Student: The target is a GK1464-like domain-containing protein from Pontibacillus: MEYISVETILNDFKESLSVLIKQYNLAEASIYEEEGEGDTYYIGYTVLKGGKTYHIHMPFEKNDEDHLALGKPEWTIQAEEGEYKGYESLDQVFEKINEMNE

The starting antibody Fv, numbered sequentially along each chain: VH: QVQLVQSGAEVRKPGASTKVSCKASGYTSTAYSLHWVRQAPGQGLEWMGIIRPINDETTYAQKLQGRVTMTRDTSTSTVYMELSSLRSEDTAVYYCARDMFLDLPGVDIFDYWGQGTLVTVSS VL: QSVLTQPSSVSGTPGQRVTISCSGSSSNIGSNLVNWYQQLPGTAPKLLIYGDDARPSGVPDRFSGSKSGTSASLAISGLQSEDEADYYCAAVDDSDDTTVFGGGTKLTVL

Predicted structure:
Amino acid sequence: MEYISVETILNDFKESLSVLIKQYNLAEASIYEEEGEGDTYYIGYTVLKGGKTYHIHMPFEKNDEDHLALGKPEWTIQAEEGEYKGYESLDQVFEKINEMNE
Amino acid sequence: QVQLVQSGAEVRKPGASTKVSCKASGYTSTAYSLHWVRQAPGQGLEWMGIIRPINDETTYAQKLQGRVTMTRDTSTSTVYMELSSLRSEDTAVYYCARDMFLDLPGVDIFDYWGQGTLVTVSS
Amino acid sequence: QSVLTQPSSVSGTPGQRVTISCSGSSSNIGSNLVNWYQQLPGTAPKLLIYGDDARPSGVPDRFSGSKSGTSASLAISGLQSEDEADYYCAAVDDSDDTTVFGGGTKLTVL
């Protein structure tokens, strides 16, 4: 497993924000972080689409040096109506978000 | 710090194969696609193909289809590009390049590149 | 012949503003984001502009990108001798989901 500083991972996500907004015609996007149970850590985005807020994220495992390694490589969507898991790409994530806004 | 370190220069005869390695460090390599791009002497950049994360799905440039294979060894954070049935026109510098973390349709952004590997095909 | 068309060369003097054009089609530039790469002599390419107009960290703001229809443009203001390099535009082409490059533009700083 490759353990990388939290800062390095967050900078990569941050540099992708403008591309994400343009590609999916989002009103807003920002970084999402959440400490999980045990050593689990979640990183992704908070996005605003169709007047609704979604948190989308991937799991990481934190070590004793507060460095992160990627866990299961899939996205989770936290929406008002529930949590949806198992998306293998952001295209699949936004396909689901678009369905929820129709 | 992100690094992509490639294997050394090679000299091959026409009809042989070459296999170039690209070792990744400083980032979560299994979450990112890796592209291969080549550049013949004095020429421009030519995209060869992509290997995607998760199931190692590949897409290759049409003109190279059937001659190129890309594989990933996650235990060593290394991607390989193998080009077979070499011709003199395959003489080039071969680069690996990291796609930005977002593997989005219509967006191939090469934010970090390897140092390049010269493959010379001569009789 | 490259899928995206760039001038083969552009020149300028220090302090000037130069532009490099990149012409494509509806299946590439017209539908997808454009990225620009700088290649200094004897080195690997480096990401210069992505997503039409965004700059990665460490790229000075005198480099800017824009897009209109099926054409893109890279502008370099305050030209410096270290800007002498080859410049490539790139985009995904929807016809086969591949990346296509321009033929490259050699920038000479006089």

Tutor: All structures and outcomes here are computed rather than measured, with each verdict resting on how a predicted interface scores.

Student: The first variant pairs H:Ile54Gly in the heavy chain with L:Leu33Tyr in the light. Leaving target residues unprefixed, H:Ile54 rests on Pro73 and Glu88, while L:Leu33 grazes Val19, Lys22 and Gln23. What happens?

Tutor: It is far inferior by the score, so the start remains the baseline. No reliable pose emerges, leaving no contacts to explain the loss.

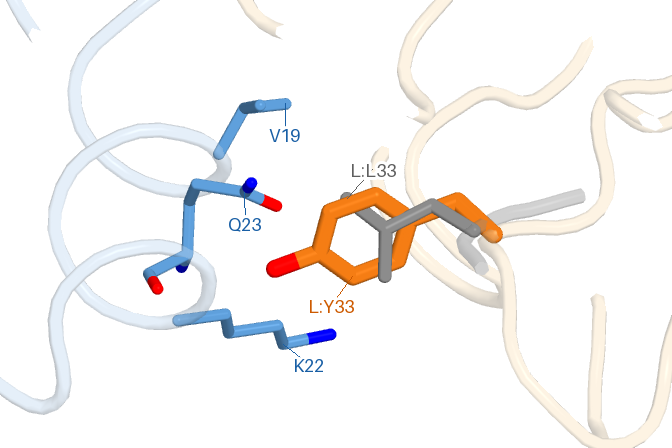
L:Leu33Tyr beside Val19, Lys22 and Gln23, with the old side chain gray, the new one orange and target residues blue. In every panel, a dashed line is a polar contact in that particular model; a bond that most other predictions lack is treated as absent in the text.

Student: What about L:Leu33Phe alone, at that same lightly touching CDR-L1 position?

Tutor: That is a predicted gain and becomes the baseline. Phenylalanine packs against Val19, Lys22 and Gln23, probably covering this helix surface better than leucine. CDR-H3 adjusts too, with H:Phe101 trading Phe13 for Ser16 and Val19.

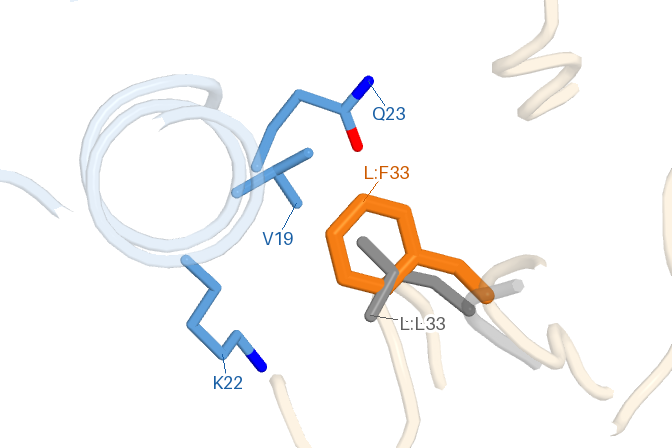
L:Leu33Phe beside target Val19, Lys22 and Gln23.

Student: Next come H:Tyr27Ser, H:Ser29Lys and L:Ser57Gly. In CDR-H1, H:Tyr27 brushes Glu2, Ile4 and Asp12, and H:Ser29 hydrogen-bonds to Glu2. L:Ser57 just reaches Glu15.

Tutor: The set is predicted to be harmful. H:Ser27 skims Ile4 and Thr8, L:Gly57 has no lasting contact, and H:Lys29 hardly meets Glu2 despite its opposite charge. Giving up hydrogen bonds without forming a salt bridge may be the cost.

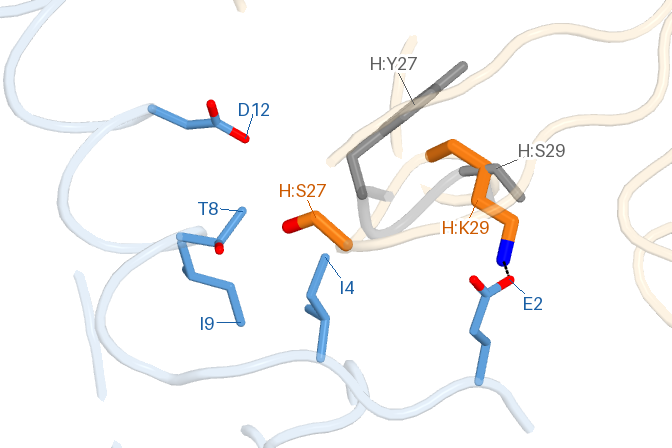
H:Tyr27Ser and H:Ser29Lys near target Glu2, Ile4, Thr8 and Asp12.

Student: And H:Ile54Ala, H:Leu102Arg and H:Leu104Ile? H:Ile54 lies against Pro73. In CDR-H3, H:Leu102 contacts Phe13 and Trp75, and H:Leu104 contacts Tyr24.

Tutor: Together they are expected to reduce affinity. H:Ala54 meets Glu88, and H:Ile104 touches Tyr24 and Leu90. H:Arg102 keeps Phe13 and hydrogen-bonds to Ser16 but leaves Trp75. A charge may suit this aromatic patch poorly, though H:Ser29 and H:Ser77 also lose their bonds to Glu2.

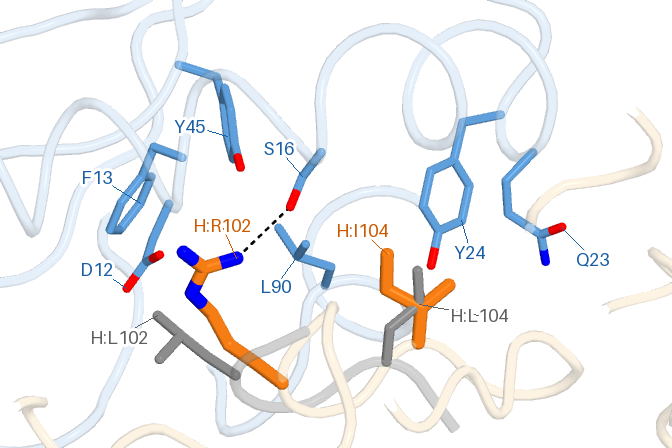
H:Leu102Arg and H:Leu104Ile among target Phe13, Ser16, Tyr24 and Leu90.

Student: How do H:Thr30Asn, H:Ala31Asn and L:Phe33Tyr fare? The heavy-chain residues graze Glu2 and Leu70 respectively, and L:Phe33 covers Val19, Lys22 and Gln23.

Tutor: They give a large predicted loss, with no dependable pose. Both variants containing L:Tyr33 end this way, which suggests its hydroxyl is hard to accommodate, but neither isolates that edit.

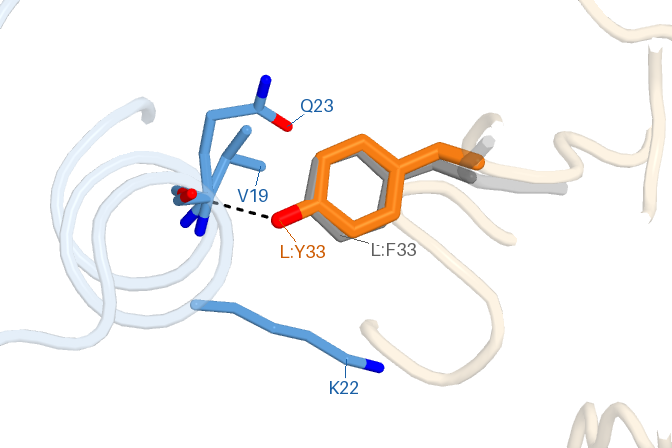
L:Phe33Tyr with target Val19, Lys22 and Gln23.

Student: Take H:Asp103Asn with L:Ala54Asp. H:Asp103 skims Glu88, Ser89 and Leu90, and L:Ala54, in CDR-L2, just reaches Ser18.

Tutor: This variant is superior by the score and is carried forward. L:Asp54 hydrogen-bonds to Ser18 and forms a salt bridge with Lys22, while H:Asn103 makes no consistent contact. Adding an acid beside the lysine plausibly helps, as might removing one near Glu88.

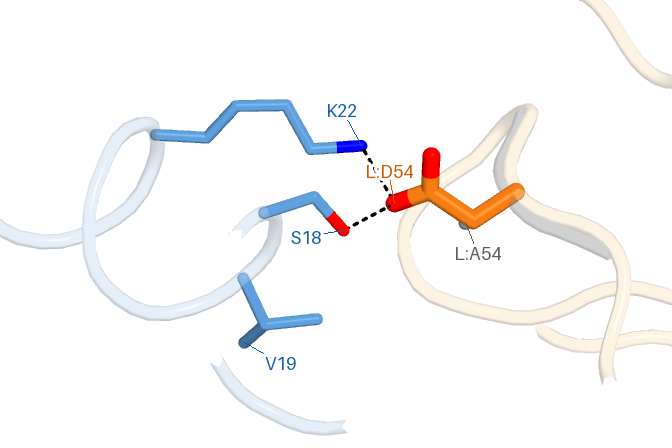
L:Ala54Asp near target Ser18, Val19 and Lys22.

Student: What of H:Phe101Asn, L:Asp53Ala and L:Asp54Gln? In this baseline H:Phe101 sits on Phe13, both aspartates pair with Lys22, and L:Asp54 also bonds to Ser18.

Tutor: The predicted effect is strongly negative. H:Asn101 hydrogen-bonds to Ser16 and L:Gln54 retains Ser18, but L:Ala53 falls out of contact. Neutral hydrogen bonds apparently cannot replace the aromatic packing and salt bridges together.

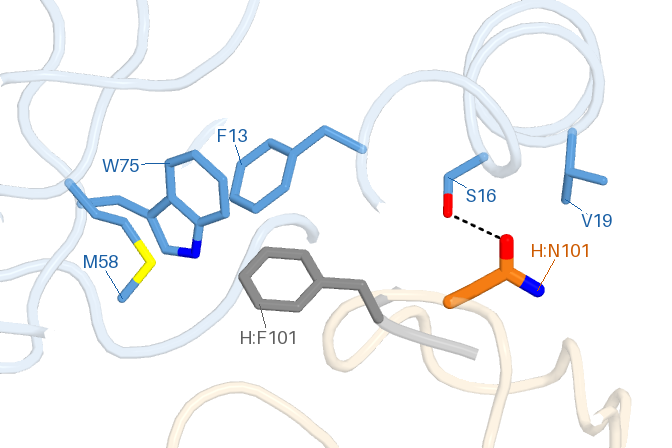
H:Phe101Asn near target Phe13, Ser16 and Val19.

Student: Consider H:Tyr32Glu, H:Phe101Tyr and H:Ile109Tyr. H:Tyr32 hydrogen-bonds to Asp12, H:Phe101 meets Phe13, and H:Ile109 leans on Val19.

Tutor: These are expected to reduce affinity sharply. The pose shifts, and although H:Tyr101 stays on Phe13, H:Glu32 disengages and H:Tyr109 exchanges Val19 for a faint touch of Glu15 and Ser16. Repulsion from Asp12 and excess bulk beside Val19 are both plausible causes.

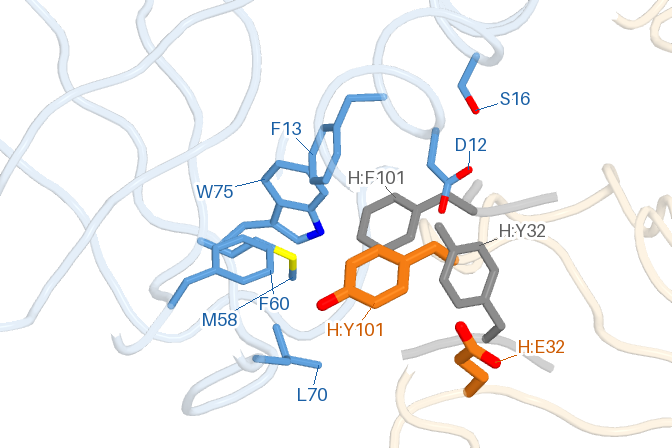
H:Phe101Tyr and H:Tyr32Glu around target Asp12, Phe13 and Ser16.

Student: Then H:Leu104Phe, L:Tyr50Phe and L:Asp54Asn? H:Leu104 touches Tyr24 and Leu90. Framework residue L:Tyr50 contacts Val19 and bonds to the Glu15 backbone, while L:Asp54 holds Ser18 and Lys22.

Tutor: A predicted loss. H:Phe104 lies against Val19, Gln23 and Tyr24. L:Phe50 keeps Val19 but lacks the hydroxyl for Glu15, and L:Asn54 keeps Ser18 without the salt bridge. This again hints that the charge matters, although the edits cannot be separated.

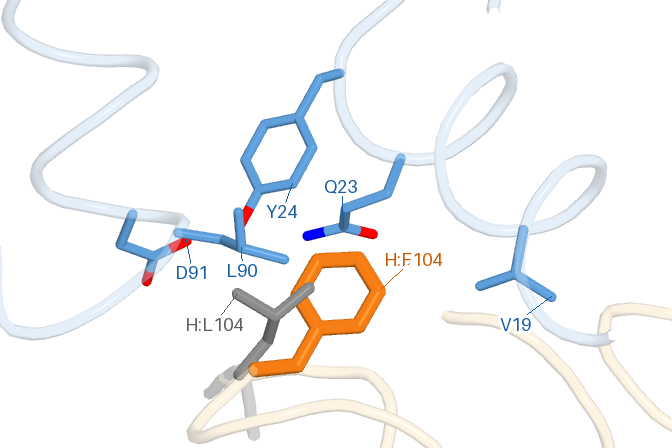
H:Leu104Phe among target Val19, Gln23, Tyr24 and Leu90.

Student: How about H:Tyr27Asp, H:Thr30Asp and H:Gly106Arg? H:Tyr27 brushes Glu2, Ile4 and Asp12, H:Thr30 brushes Glu2 and Leu70, and H:Gly106 has no regular partner.

Tutor: The combination is predicted to be helpful and becomes the baseline. In a shifted pose, H:Arg106 forms a salt bridge from CDR-H3 to Asp91, and H:Asp27 meets Thr8. The bridge may help outweigh two apparent drawbacks: H:Asp30 sits near the similarly charged Glu2, and H:Ser29 loses its bonds to that residue.

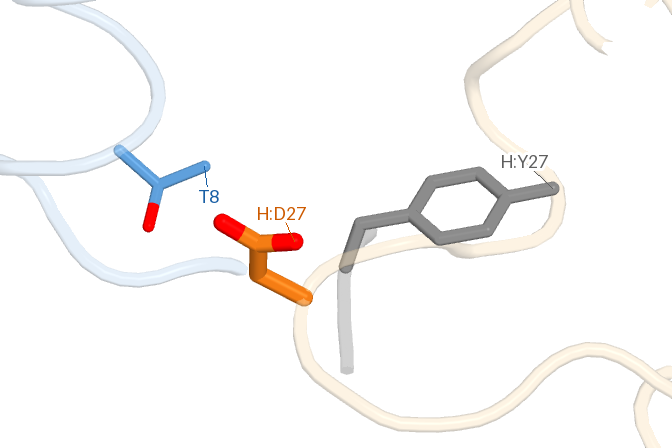
H:Tyr27Asp beside target Thr8, with the old binder laid onto the new pose.

Student: H:Asn103 now rests on Trp75. What does H:Asn103Lys do alone?

Tutor: It is far inferior by the score. Lysine reaches Met58 and Pro73 and bonds to the Glu88 backbone, but H:Phe101 loses Glu15, H:Leu102 loses Ile9 and H:Ile54 loses Gly71. Other contacts form, so the reason is unclear. Perhaps the long, charged side chain unsettles the loop's fit.

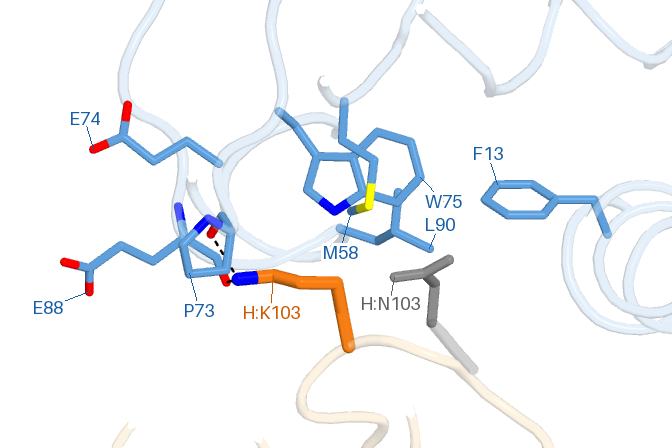
H:Asn103Lys among target Met58, Pro73, Trp75 and Glu88.

Student: And H:Ser29Asn, H:Asn55Phe and L:Phe33Val? Neither heavy-chain residue has a stable contact, while L:Phe33 still covers Val19, Lys22 and Gln23.

Tutor: They are expected to enhance affinity, and all are kept. L:Val33 preserves that packing and adds a backbone hydrogen bond to Gln23. H:Asn29 stays unengaged, H:Phe55 grazes Lys72, and elsewhere H:Asn103 gains a bond to Tyr45 as H:Tyr32 leaves Asp12. The smaller valine may let the backbone approach the helix, though its contribution is not isolated.

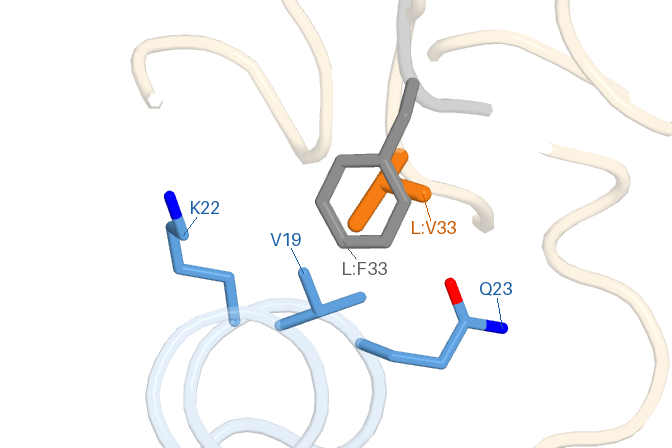
L:Phe33Val against target Val19, Lys22 and Gln23.

Student: Next are H:Asn103Leu, L:Val33Asn and L:Gly51Leu. H:Asn103 touches Phe13 and bonds to Tyr45, L:Val33 has those helix contacts, and the L:Gly51 backbone bonds to Lys22.

Tutor: The predicted loss is large. L:Leu51 keeps its bond and adds Val19. H:Leu103 retains Phe13 and gains a backbone bond to Asp12 but loses Tyr45. L:Asn33 disengages, H:Val107 leaves Gln23, and H:Ile109 leaves Val19. A looser hold on the helix and the missing Tyr45 bond could both contribute.

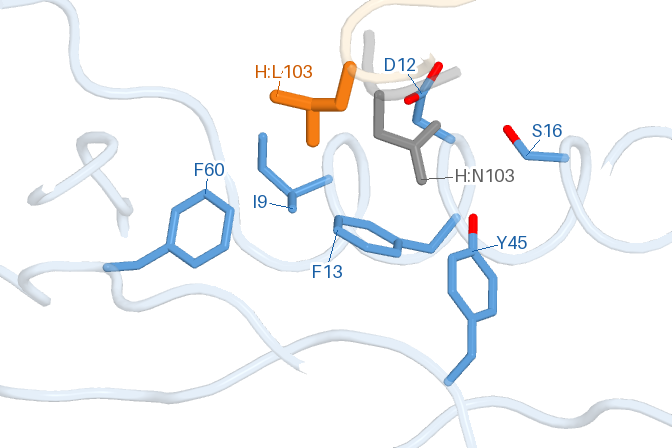
H:Asn103Leu near target Asp12, Phe13 and Tyr45.

Student: H:Asp30 still sits by the negative Glu2. What follows from H:Asp30Asn?

Tutor: It is predicted to be harmless but no improvement, so the baseline stands. Asparagine packs against Glu2 without the like charge, which suggests that the repulsion costs little.

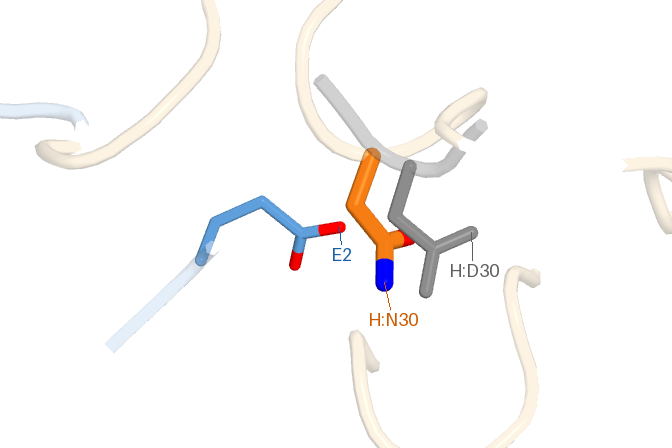
H:Asp30Asn beside target Glu2.

Student: What about H:Phe55Tyr in CDR-H2, where the ring only grazes Lys72?

Tutor: The score is essentially unchanged, and phenylalanine stays. Tyrosine settles against Pro73, but this seems to be a peripheral site that accepts either ring.

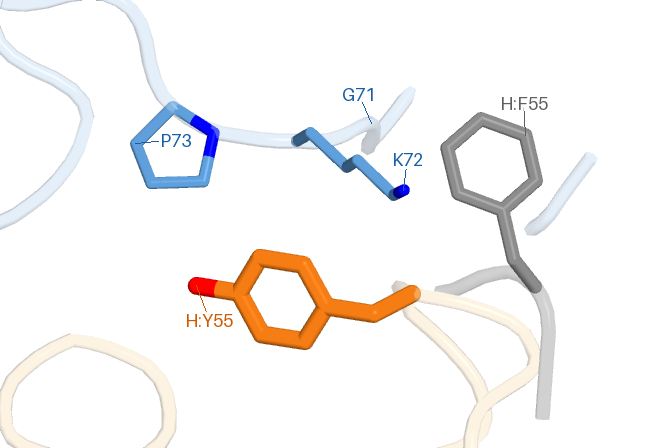
H:Phe55Tyr near target Gly71, Lys72 and Pro73.

Student: And H:Asp30Arg, reversing the charge next to Glu2?

Tutor: The predicted effect is neutral, so aspartate remains. Arginine packs against Glu2 and forms a salt bridge with it, and H:Tyr32 regains Asp12, but H:Ala31 and H:Leu102 lose Ile4. These changes may cancel, or pairing with Glu2 may simply be worth little.

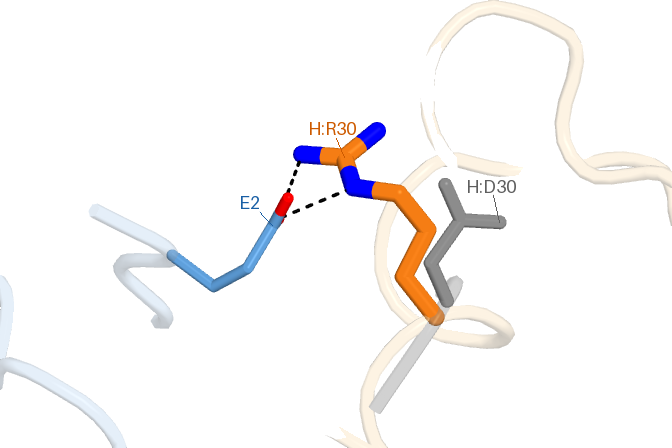
H:Asp30Arg beside target Glu2.

Student: How does H:Asp30Glu do with L:Val33Ala? The aspartate neighbours Glu2, and the valine covers Val19, Lys22 and Gln23, with its backbone bonded to Gln23.

Tutor: The pair is predicted to be very harmful. H:Glu30 remains near the same like charge, while L:Ala33 retains only a faint touch of Gln23. Since other edits at H:Asp30 change little, alanine's lost contacts are the likelier cause.

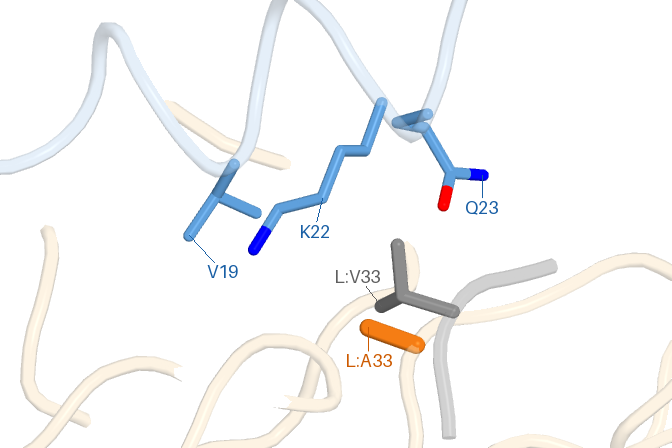
L:Val33Ala with target Val19, Lys22 and Gln23.

Student: Which design is best overall?

Tutor: The current baseline, which is far superior to the start by the score and has a confidently predicted interface. Relative to the start, it carries H:Tyr27Asp, H:Ser29Asn, H:Thr30Asp, H:Asn55Phe, H:Asp103Asn, H:Gly106Arg, L:Leu33Val and L:Ala54Asp.

Its sequence: VH: QVQLVQSGAEVRKPGASTKVSCKASGDTNDAYSLHWVRQAPGQGLEWMGIIRPIFDETTYAQKLQGRVTMTRDTSTSTVYMELSSLRSEDTAVYYCARDMFLNLPRVDIFDYWGQGTLVTVSS VL: QSVLTQPSSVSGTPGQRVTISCSGSSSNIGSNVVNWYQQLPGTAPKLLIYGDDDRPSGVPDRFSGSKSGTSASLAISGLQSEDEADYYCAAVDDSDDTTVFGGGTKLTVL

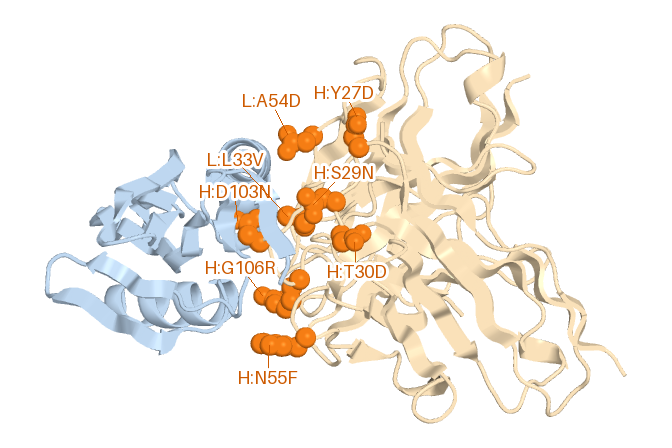
The whole final complex, with the target pale blue, the binder pale orange and side chains that differ from the start as orange spheres.

Student: So what does this target want from a binder?

Tutor: The predictions favor nonpolar cover for the helix surface around Val19 and Gln23, supplied by H:Phe101, H:Leu104, H:Val107, H:Ile109, L:Tyr50 and L:Val33. At that last position phenylalanine also serves, whereas alanine, asparagine and tyrosine appear only in variants with large predicted losses.

Around this patch, they favor complementary polar groups: the acids L:Asp53 and L:Asp54 at Lys22, the positive H:Arg106 at Asp91, and the small, neutral H:Asn103 at Tyr45. They argue against lysine in place of H:Asn103 and, less directly because edits come in groups, against a charge replacing H:Leu102, an acid facing Asp12, or removing the acids beside Lys22. H:Asp30 and H:Phe55 look tolerant, and even a new salt bridge to Glu2 brings no predicted gain.